A surface that mixes exposed hydrocarbon with charged and hydrogen-bonding groups poses a double problem: a binder must cover the greasy parts while replacing the water it strips from the polar ones. The surface here belongs to a winged helix-turn-helix transcriptional regulator from Phycisphaerae, and the binder is an antibody Fv.

Target sequence: MAAKAIASAQALDSMCLIFKLLSDATRLEIVLRLTEKEHTVTALCKELKLPQPTVSHHLGLLRMNHLIVNKRAGKQVIYSLASHAKISKKGLRLSVPPFTIAIEQD

Starting Fv: VH: QVQLVQSGAEVKKPGASVKVSCKASGYTFTDLAIHWVRQAPGQRLEWMGWIIIEDDIIKYSQKFQGRVTITRDTSASTAYMELSSLRSEDTAVYYCAGQNVDSDSNTGLAYWGQGTLVTVSS VL: DIQMTQSPSTLSASVGDRVTITCRASQSIDSYLAWYQQKPGKAPKLLIYDATSLQSGVPSRFSGSGSGTEFTLTISSLQPDDFATYYCQQYDDLPLTFGQGTKVEIK

Structures and outcomes alike are computed, with prediction rather than an assay deciding each verdict. Antibody residues carry H: or L: for the heavy or light chain and are numbered sequentially along each; unprefixed residues are the target's. Each variant is built on, and compared with, the best design so far, called the template.

At the outset, CDR-H2 lies against the helical residues Leu17, Lys20, Leu61 and Met64. CDR-H3 follows the helix from Ser56 to Met64, and L:Tyr32 meets Arg63 and the strand residue Asn70.

The variant with H:Ile52 to Met, H:Ser105 to Arg and H:Asn106 to His, modelled with the target, is seemingly no different as a binder. Methionine covers Leu61 and Met64 as isoleucine does, and the arginine finds no lasting partner. The histidine leans on Arg63 and hydrogen-bonds to Asn70, but L:Tyr32 loses its hold on Arg63, so gains and losses may cancel. The template stands.

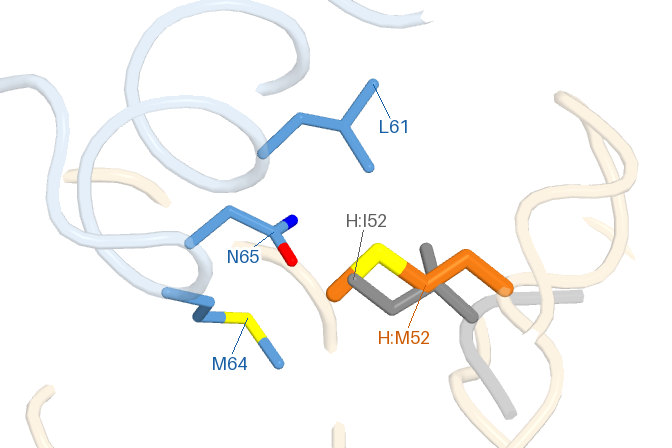
H:Ile52 to Met near Leu61, Met64 and Asn65, with old side chains in gray, new ones in orange and target residues in blue. These views use one predicted model apiece and draw its polar contacts as dashes; some don't hold up in repeat predictions, and the text doesn't count them.

Combining H:Glu54 to Ala, H:Asp55 to Glu and L:Ser31 to Lys appears neutral in the predictions and is not retained. The longer acid at H:55 preserves the salt bridge to Arg27, the hydrogen bond to His57 and the contact with Leu61, though not the backbone bond to Lys20. The other two positions remain peripheral.

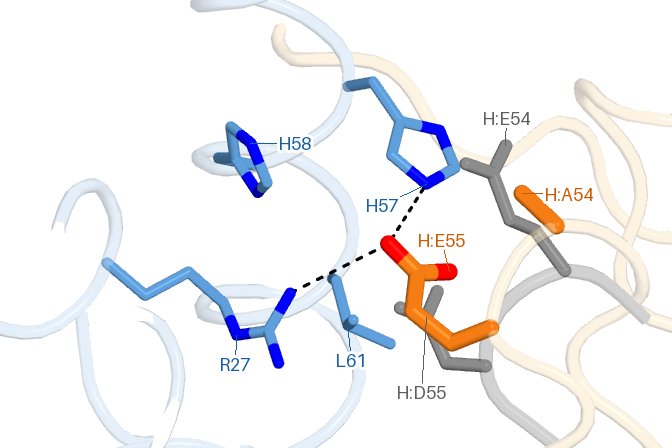
H:Asp55 to Glu and H:Glu54 to Ala, with Arg27, His57, His58 and Leu61.

With H:Trp50 to Tyr and H:Asp55 to Leu, the predicted interface is likely as good as that of the template, which stays. The smaller ring only grazes Met64. Leucine keeps the Leu61 contact but cannot pair with Arg27 or hydrogen-bond to His57, which H:Glu54 now engages instead. The salt bridge seems dispensable in this setting.

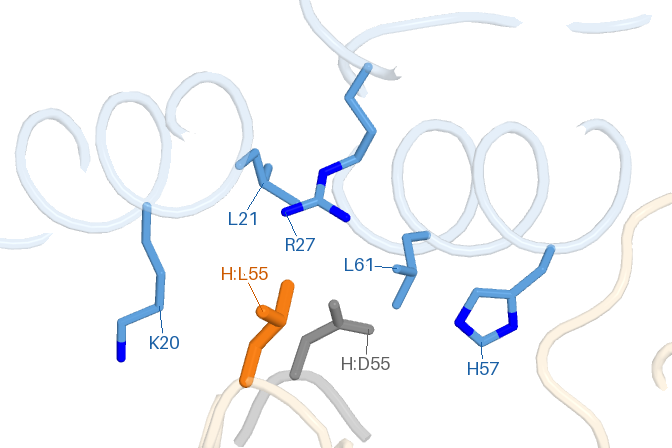
H:Asp55 to Leu among Lys20, Leu21, Arg27, His57 and Leu61.

For H:Asp55 to Glu, H:Asp56 to Ala and H:Asp102 to Leu, predicted binding is much lower, and the variant is dropped. In the template, H:Asp56 bonds to Lys20 through its backbone and H:Asp102 skims Ser56, His57 and Gly60. The variant cannot be placed reliably on the target, so contacts offer no explanation. Glutamate at H:55 has already been tolerated, which casts suspicion on the loss of the other two acids.

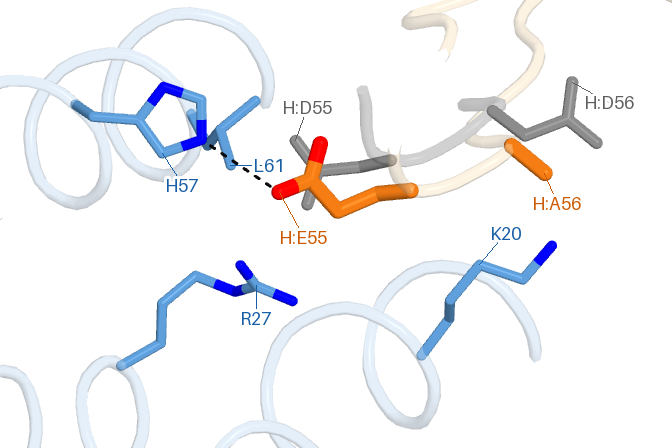
H:Asp55 to Glu and H:Asp56 to Ala, with Lys20, Arg27, His57 and Leu61.

The L:Asp50 to Tyr variant seemingly binds its modelled target no differently and is set aside. This CDR-L2 aspartate has no persistent partner, and the ring replacing it merely brushes Asn70. New contacts from H:Trp50 to Asn65 and from the L:Tyr91 backbone to Arg63 bring no evident benefit.

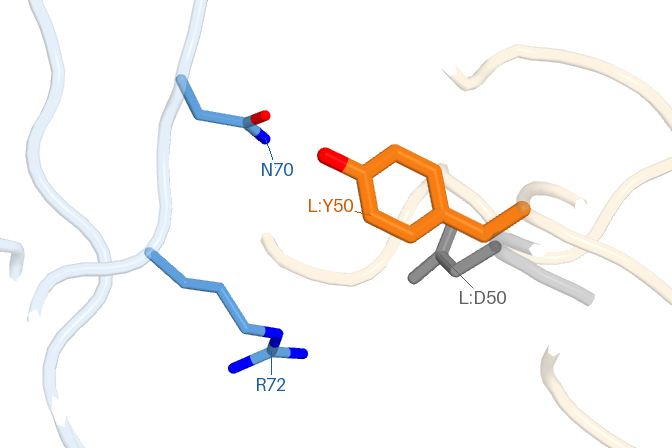
L:Asp50 to Tyr beside Asn70 and Arg72.

In the predictions, H:Asp102 to Leu alone appears to compromise binding, so aspartate stays. Leucine rests more fully on His57, yet its CDR-H3 neighbours suffer: H:Val101 stops packing against His57, H:Gln99 leaves Met64, and H:Ser103 loses its main-chain pairing with Ser56. The small, polar residue probably helps the loop sit properly along the helix.

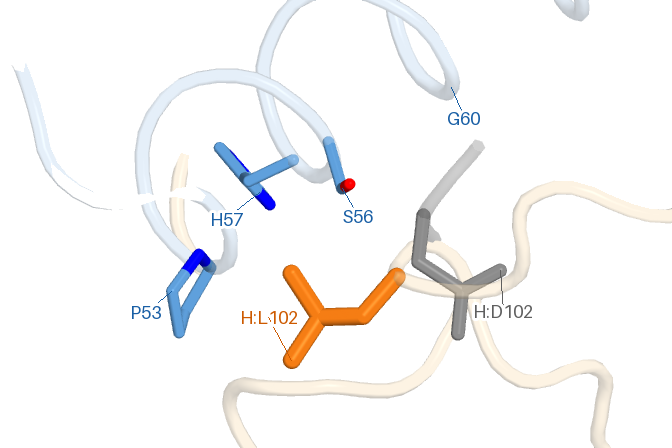
H:Asp102 to Leu, with Pro53, Ser56, His57 and Gly60.

With H:Asp55 to Glu and H:Asp104 to Ala, the predicted interface is likely better, and this variant becomes the template. Glutamate gives up the Arg27 salt bridge but lies against His57 while keeping its hydrogen bond there. Alanine removes a charge that only skirted Tyr79, and H:Ser103 rearranges its bonds to Ser56 and Tyr79. Shedding an unpaired acid may help, particularly as the glutamate brought no gain in earlier combinations, but neither substitution is isolated.

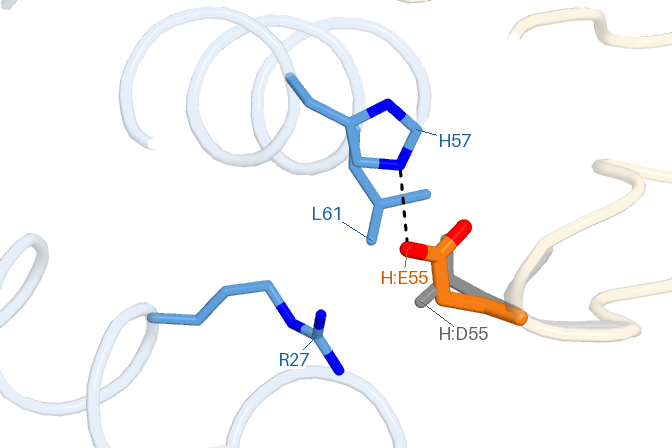
H:Asp55 to Glu near Arg27, His57 and Leu61.

For H:Glu54 to Asp, H:Asp102 to Tyr and L:Leu94 to Phe, computed binding falls sharply, and the template is kept. The original residues sit, respectively, near His57, against Ser56 and near His66. No dependable arrangement emerges for the variant. The result fits an aversion to bulky hydrophobic groups at H:102, though either companion could contribute.

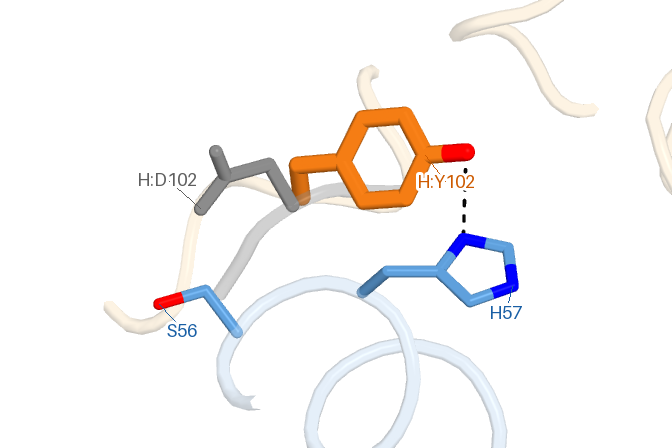
H:Asp102 to Tyr beside Ser56 and His57.

The variant with H:Trp50 to Gln, H:Ser103 to Thr and L:Asp92 to His is seemingly a stronger binder in the model, and it takes over as template. Glutamine trades packing against Met64 for a hydrogen bond to Asn65, while H:Ala33 takes up contact with the methionine. Histidine forfeits a salt bridge to Arg63, but lies against the loop residue His66 and bonds through its backbone to both. Threonine shows none of serine's persistent contacts with Ser56, Leu59 and Tyr79 in this model. The credit cannot be divided among the three.

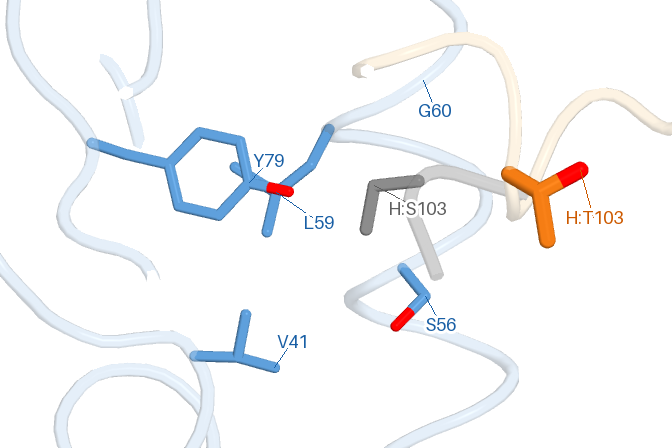
H:Ser103 to Thr, with Val41, Ser56, Leu59, Gly60 and Tyr79.

Together, H:Ile52 to Leu, H:Ile57 to Leu and H:Asn106 to Gln appear to weaken predicted binding and are not kept. Leucine at H:52 still covers Leu61 and Met64, and H:106 stays clear of the target. At H:57, leucine retains Leu21 but leaves Leu61 for Leu17 and Lys20, while H:Glu55 loses its packing against His57. Branching position may therefore matter even between isomers.

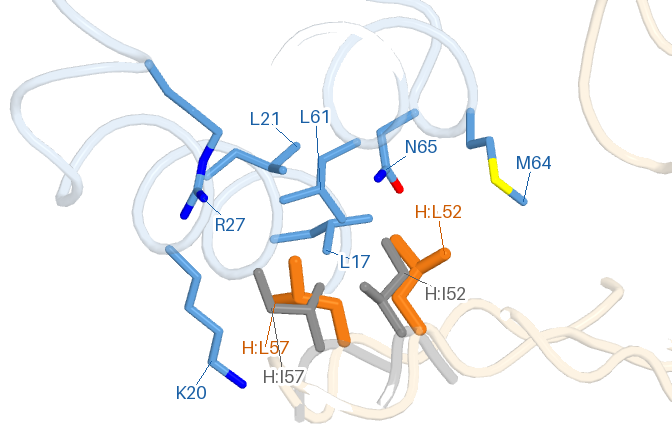
H:Ile57 to Leu and H:Ile52 to Leu, with Leu17, Lys20, Leu21, Leu61 and Met64.

With H:Ser105 to Val, the predicted interface is likely far worse than that of the template, so serine remains. Serine has no regular partner, and valine only approaches Arg63, Asn70 and Tyr79. Further away, H:Ile57 loses Leu61 and L:Asp93 loses His66. Arginine was tolerated here in an earlier combination, so size alone is an unlikely cause; a nonpolar, β-branched residue may distort CDR-H3.

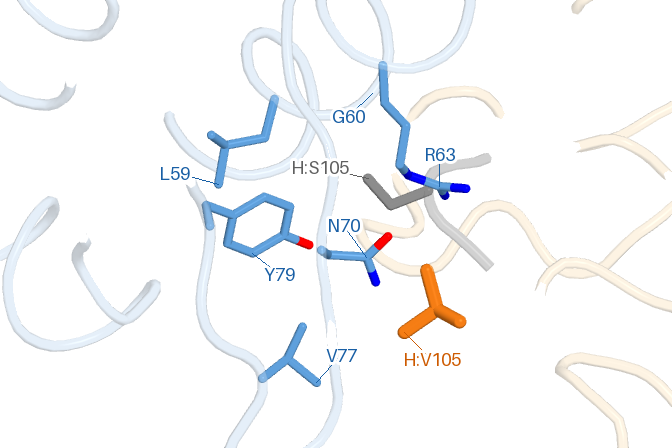
H:Ser105 to Val among Leu59, Gly60, Arg63, Asn70 and Tyr79.

For L:Tyr32 to Gly, L:Thr52 to Ile and L:His92 to Asp, predicted binding is far lower, and the template is unchanged. Glycine abolishes both the ring's contact with Arg63 and the hydrogen bonds to Asn70. Aspartate keeps the backbone bond to His66 but not histidine's other contacts, and L:52 remains outside the interface. The missing tyrosine is a plausible cause, although the reversal at L:92 may share the blame.

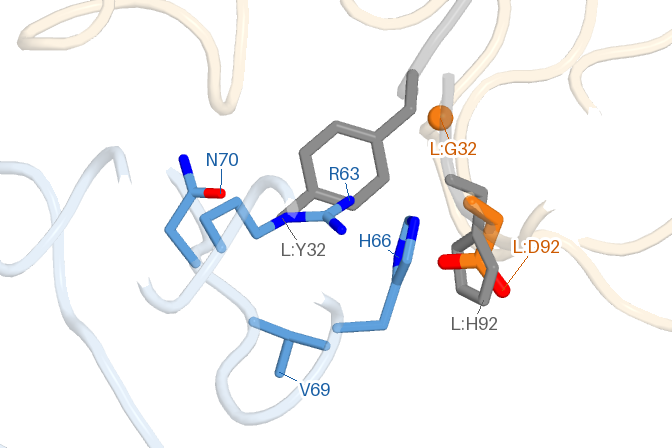
L:His92 to Asp and L:Tyr32 to Gly, with Arg63, His66, Val69 and Asn70.

The variant with H:Asn106 to Ser and L:Leu94 to Ile is seemingly a weaker binder when modelled, and is discarded. Neither residue at H:106 engages the target. In CDR-L3, leucine's glancing contact with Met64 and Asn65 becomes an equally faint one with His66, which loses its hydrogen bond from L:Asp93. H:Ile57 again leaves Leu61, suggesting a shift in the overall fit.

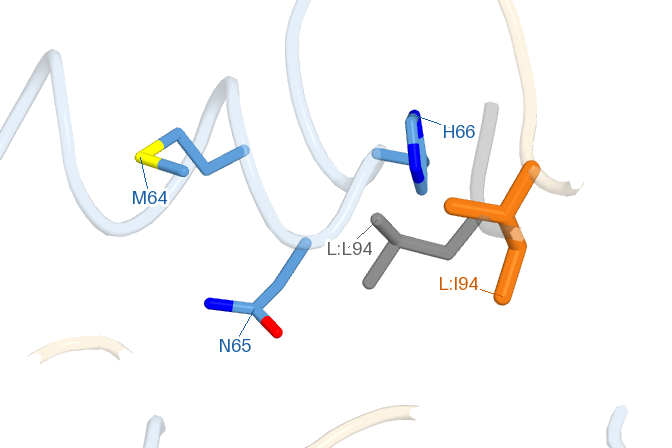
L:Leu94 to Ile near Met64, Asn65 and His66.

In the predictions, H:Glu54 to Ser with L:Tyr91 to Leu appears to compromise binding severely, and neither is adopted. The backbone bond from L:91 to Arg63 survives, and H:54 remains marginal, but H:Glu55 lets go of His57 and H:Ile57 of Leu61. Since alanine was tolerated at H:54 earlier, the lost aromatic ring is the likelier culprit, perhaps as a support for neighbouring loops.

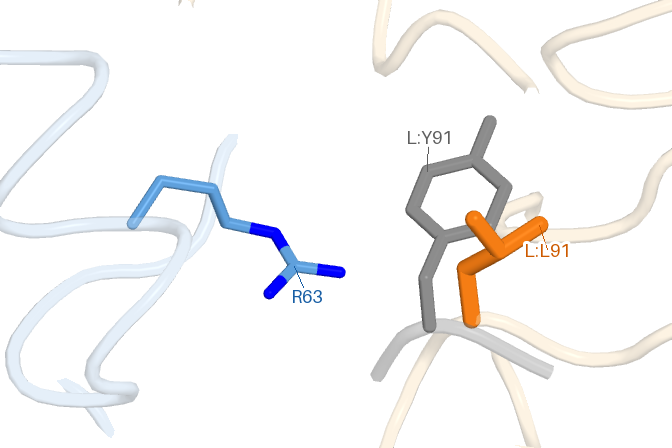
L:Tyr91 to Leu beside Arg63.

With L:Tyr91 to Phe alone, the predicted interface is likely worse, and tyrosine is retained. Only a hydroxyl is removed; the backbone bond to Arg63 persists, and H:Asn106 even gains a bond to Asn70. These contacts do not explain the loss. The hydroxyl may serve within the antibody, which would also fit the leucine result.

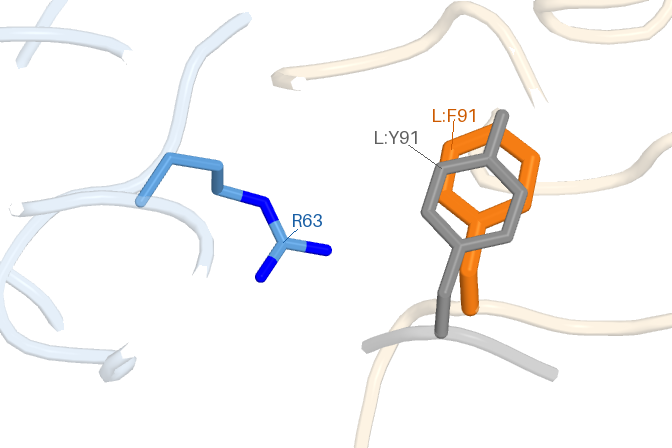
L:Tyr91 to Phe beside Arg63.

For H:Gln50 to Trp with H:Ile57 to Leu, computed binding is much lower, so the template holds. Tryptophan lies against Asn65 without making glutamine's hydrogen bond, and leucine once more swaps Leu61 for Leu17 and Lys20. H:Asp102 shifts from Ser56 to His57. The drop exceeds that of the previous variant with leucine at H:57, hinting that glutamine matters too.

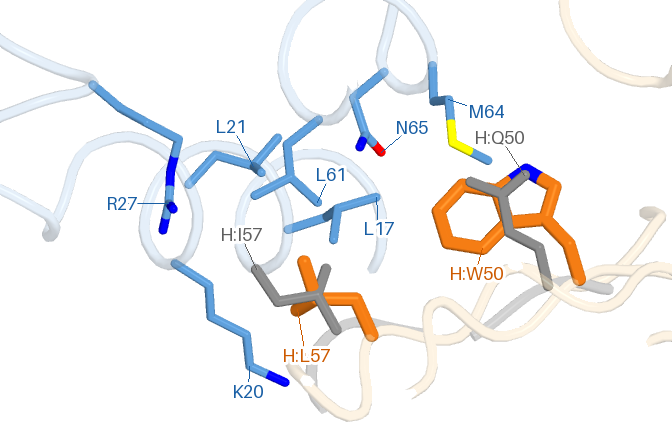
H:Ile57 to Leu and H:Gln50 to Trp, with Leu17, Leu21, Leu61, Met64 and Asn65.

The variant with H:Lys59 to Ile, H:Ala104 to Thr and L:Asp50 to Glu is seemingly a much weaker binder in the model and goes no further. Isoleucine exchanges lysine's salt bridge to Asp13 for nonpolar contact with Leu17. Threonine just reaches Tyr79, and L:50 loses a faint contact with Arg72. Packing against His57 and Leu61 also erodes. The lost charge is a reasonable suspect, though it is not tested alone.

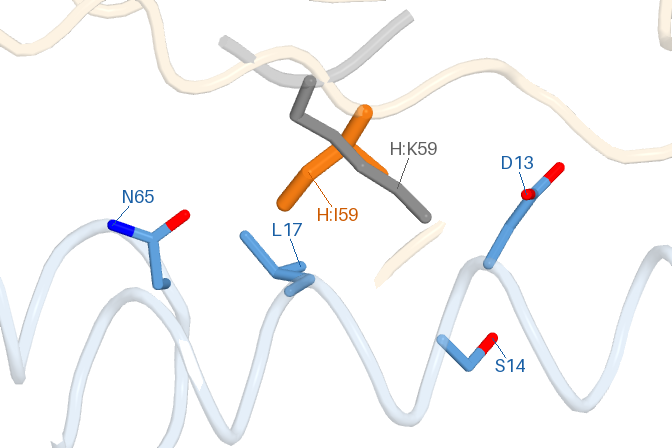
H:Lys59 to Ile, with Asp13, Ser14, Leu17 and Asn65.

On its own, L:Leu94 to Asp appears to boost predicted binding, and it is carried forward. Where leucine only skims Met64 and Asn65, aspartate hydrogen-bonds to His66, taking over from L:Asp93. L:His92 loses its backbone bond to Arg63, but H:Lys59 now lies along Leu17 and bonds to Asn65 and the Met64 backbone. This edge apparently prefers a polar acceptor, consistent with the poorer variants carrying phenylalanine or isoleucine here.

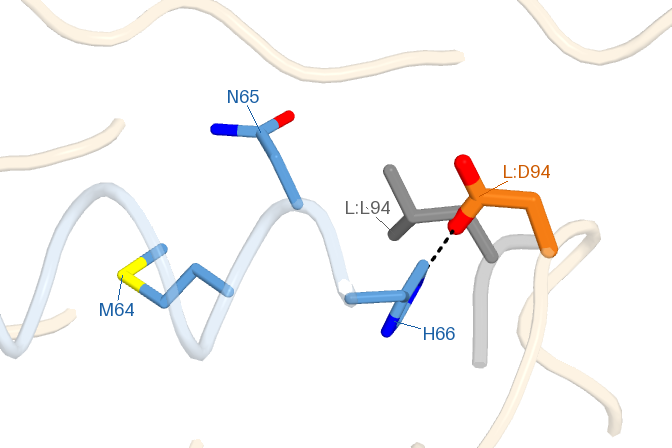
L:Leu94 to Asp near Met64, Asn65 and His66.

This last template is the best design overall, with a confidently modelled interface and predicted binding far better than at the start. It carries H:Gln50, H:Glu55, H:Thr103, H:Ala104, L:His92 and L:Asp94.

Final Fv: VH: QVQLVQSGAEVKKPGASVKVSCKASGYTFTDLAIHWVRQAPGQRLEWMGQIIIEEDIIKYSQKFQGRVTITRDTSASTAYMELSSLRSEDTAVYYCAGQNVDTASNTGLAYWGQGTLVTVSS VL: DIQMTQSPSTLSASVGDRVTITCRASQSIDSYLAWYQQKPGKAPKLLIYDATSLQSGVPSRFSGSGSGTEFTLTISSLQPDDFATYYCQQYHDDPLTFGQGTKVEIK

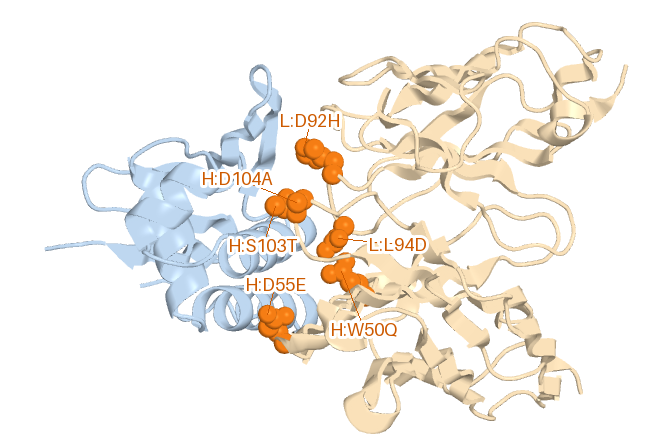
The final complex, with the target in pale blue, the binder in pale orange and side chains that differ from the start as orange spheres.

The predictions favor a compact nonpolar centre with a polar rim. H:Ala33, H:Ile52, H:Ile57, H:Gln99 and H:Val101 together cover Leu21, Leu61 and Met64, with isoleucine apparently preferable to leucine at H:57. Beside them, H:Glu55 engages His57 and, in the final model, Arg27 again, although that salt bridge seems optional. H:Asp102 and H:Thr103 meet Ser56, the threonine now also reaching Leu59 and Tyr79. On the other flank, the favored groups are a tyrosine at L:32 for Arg63 and Asn70, the L:Tyr91 and L:His92 backbones for Arg63 and His66, an aspartate at L:94 for His66, and a lysine at H:59 for Asn65.

The predictions disfavor hydrophobic replacements at H:102 and H:105 and loss of the L:Tyr91 hydroxyl. Less certainly, because other substitutions accompany them, they argue against removing L:Tyr32 or H:Lys59, restoring tryptophan at H:50, or putting other hydrophobic residues at L:94. Side chains that make little direct contact still call for care, since they may position those that do.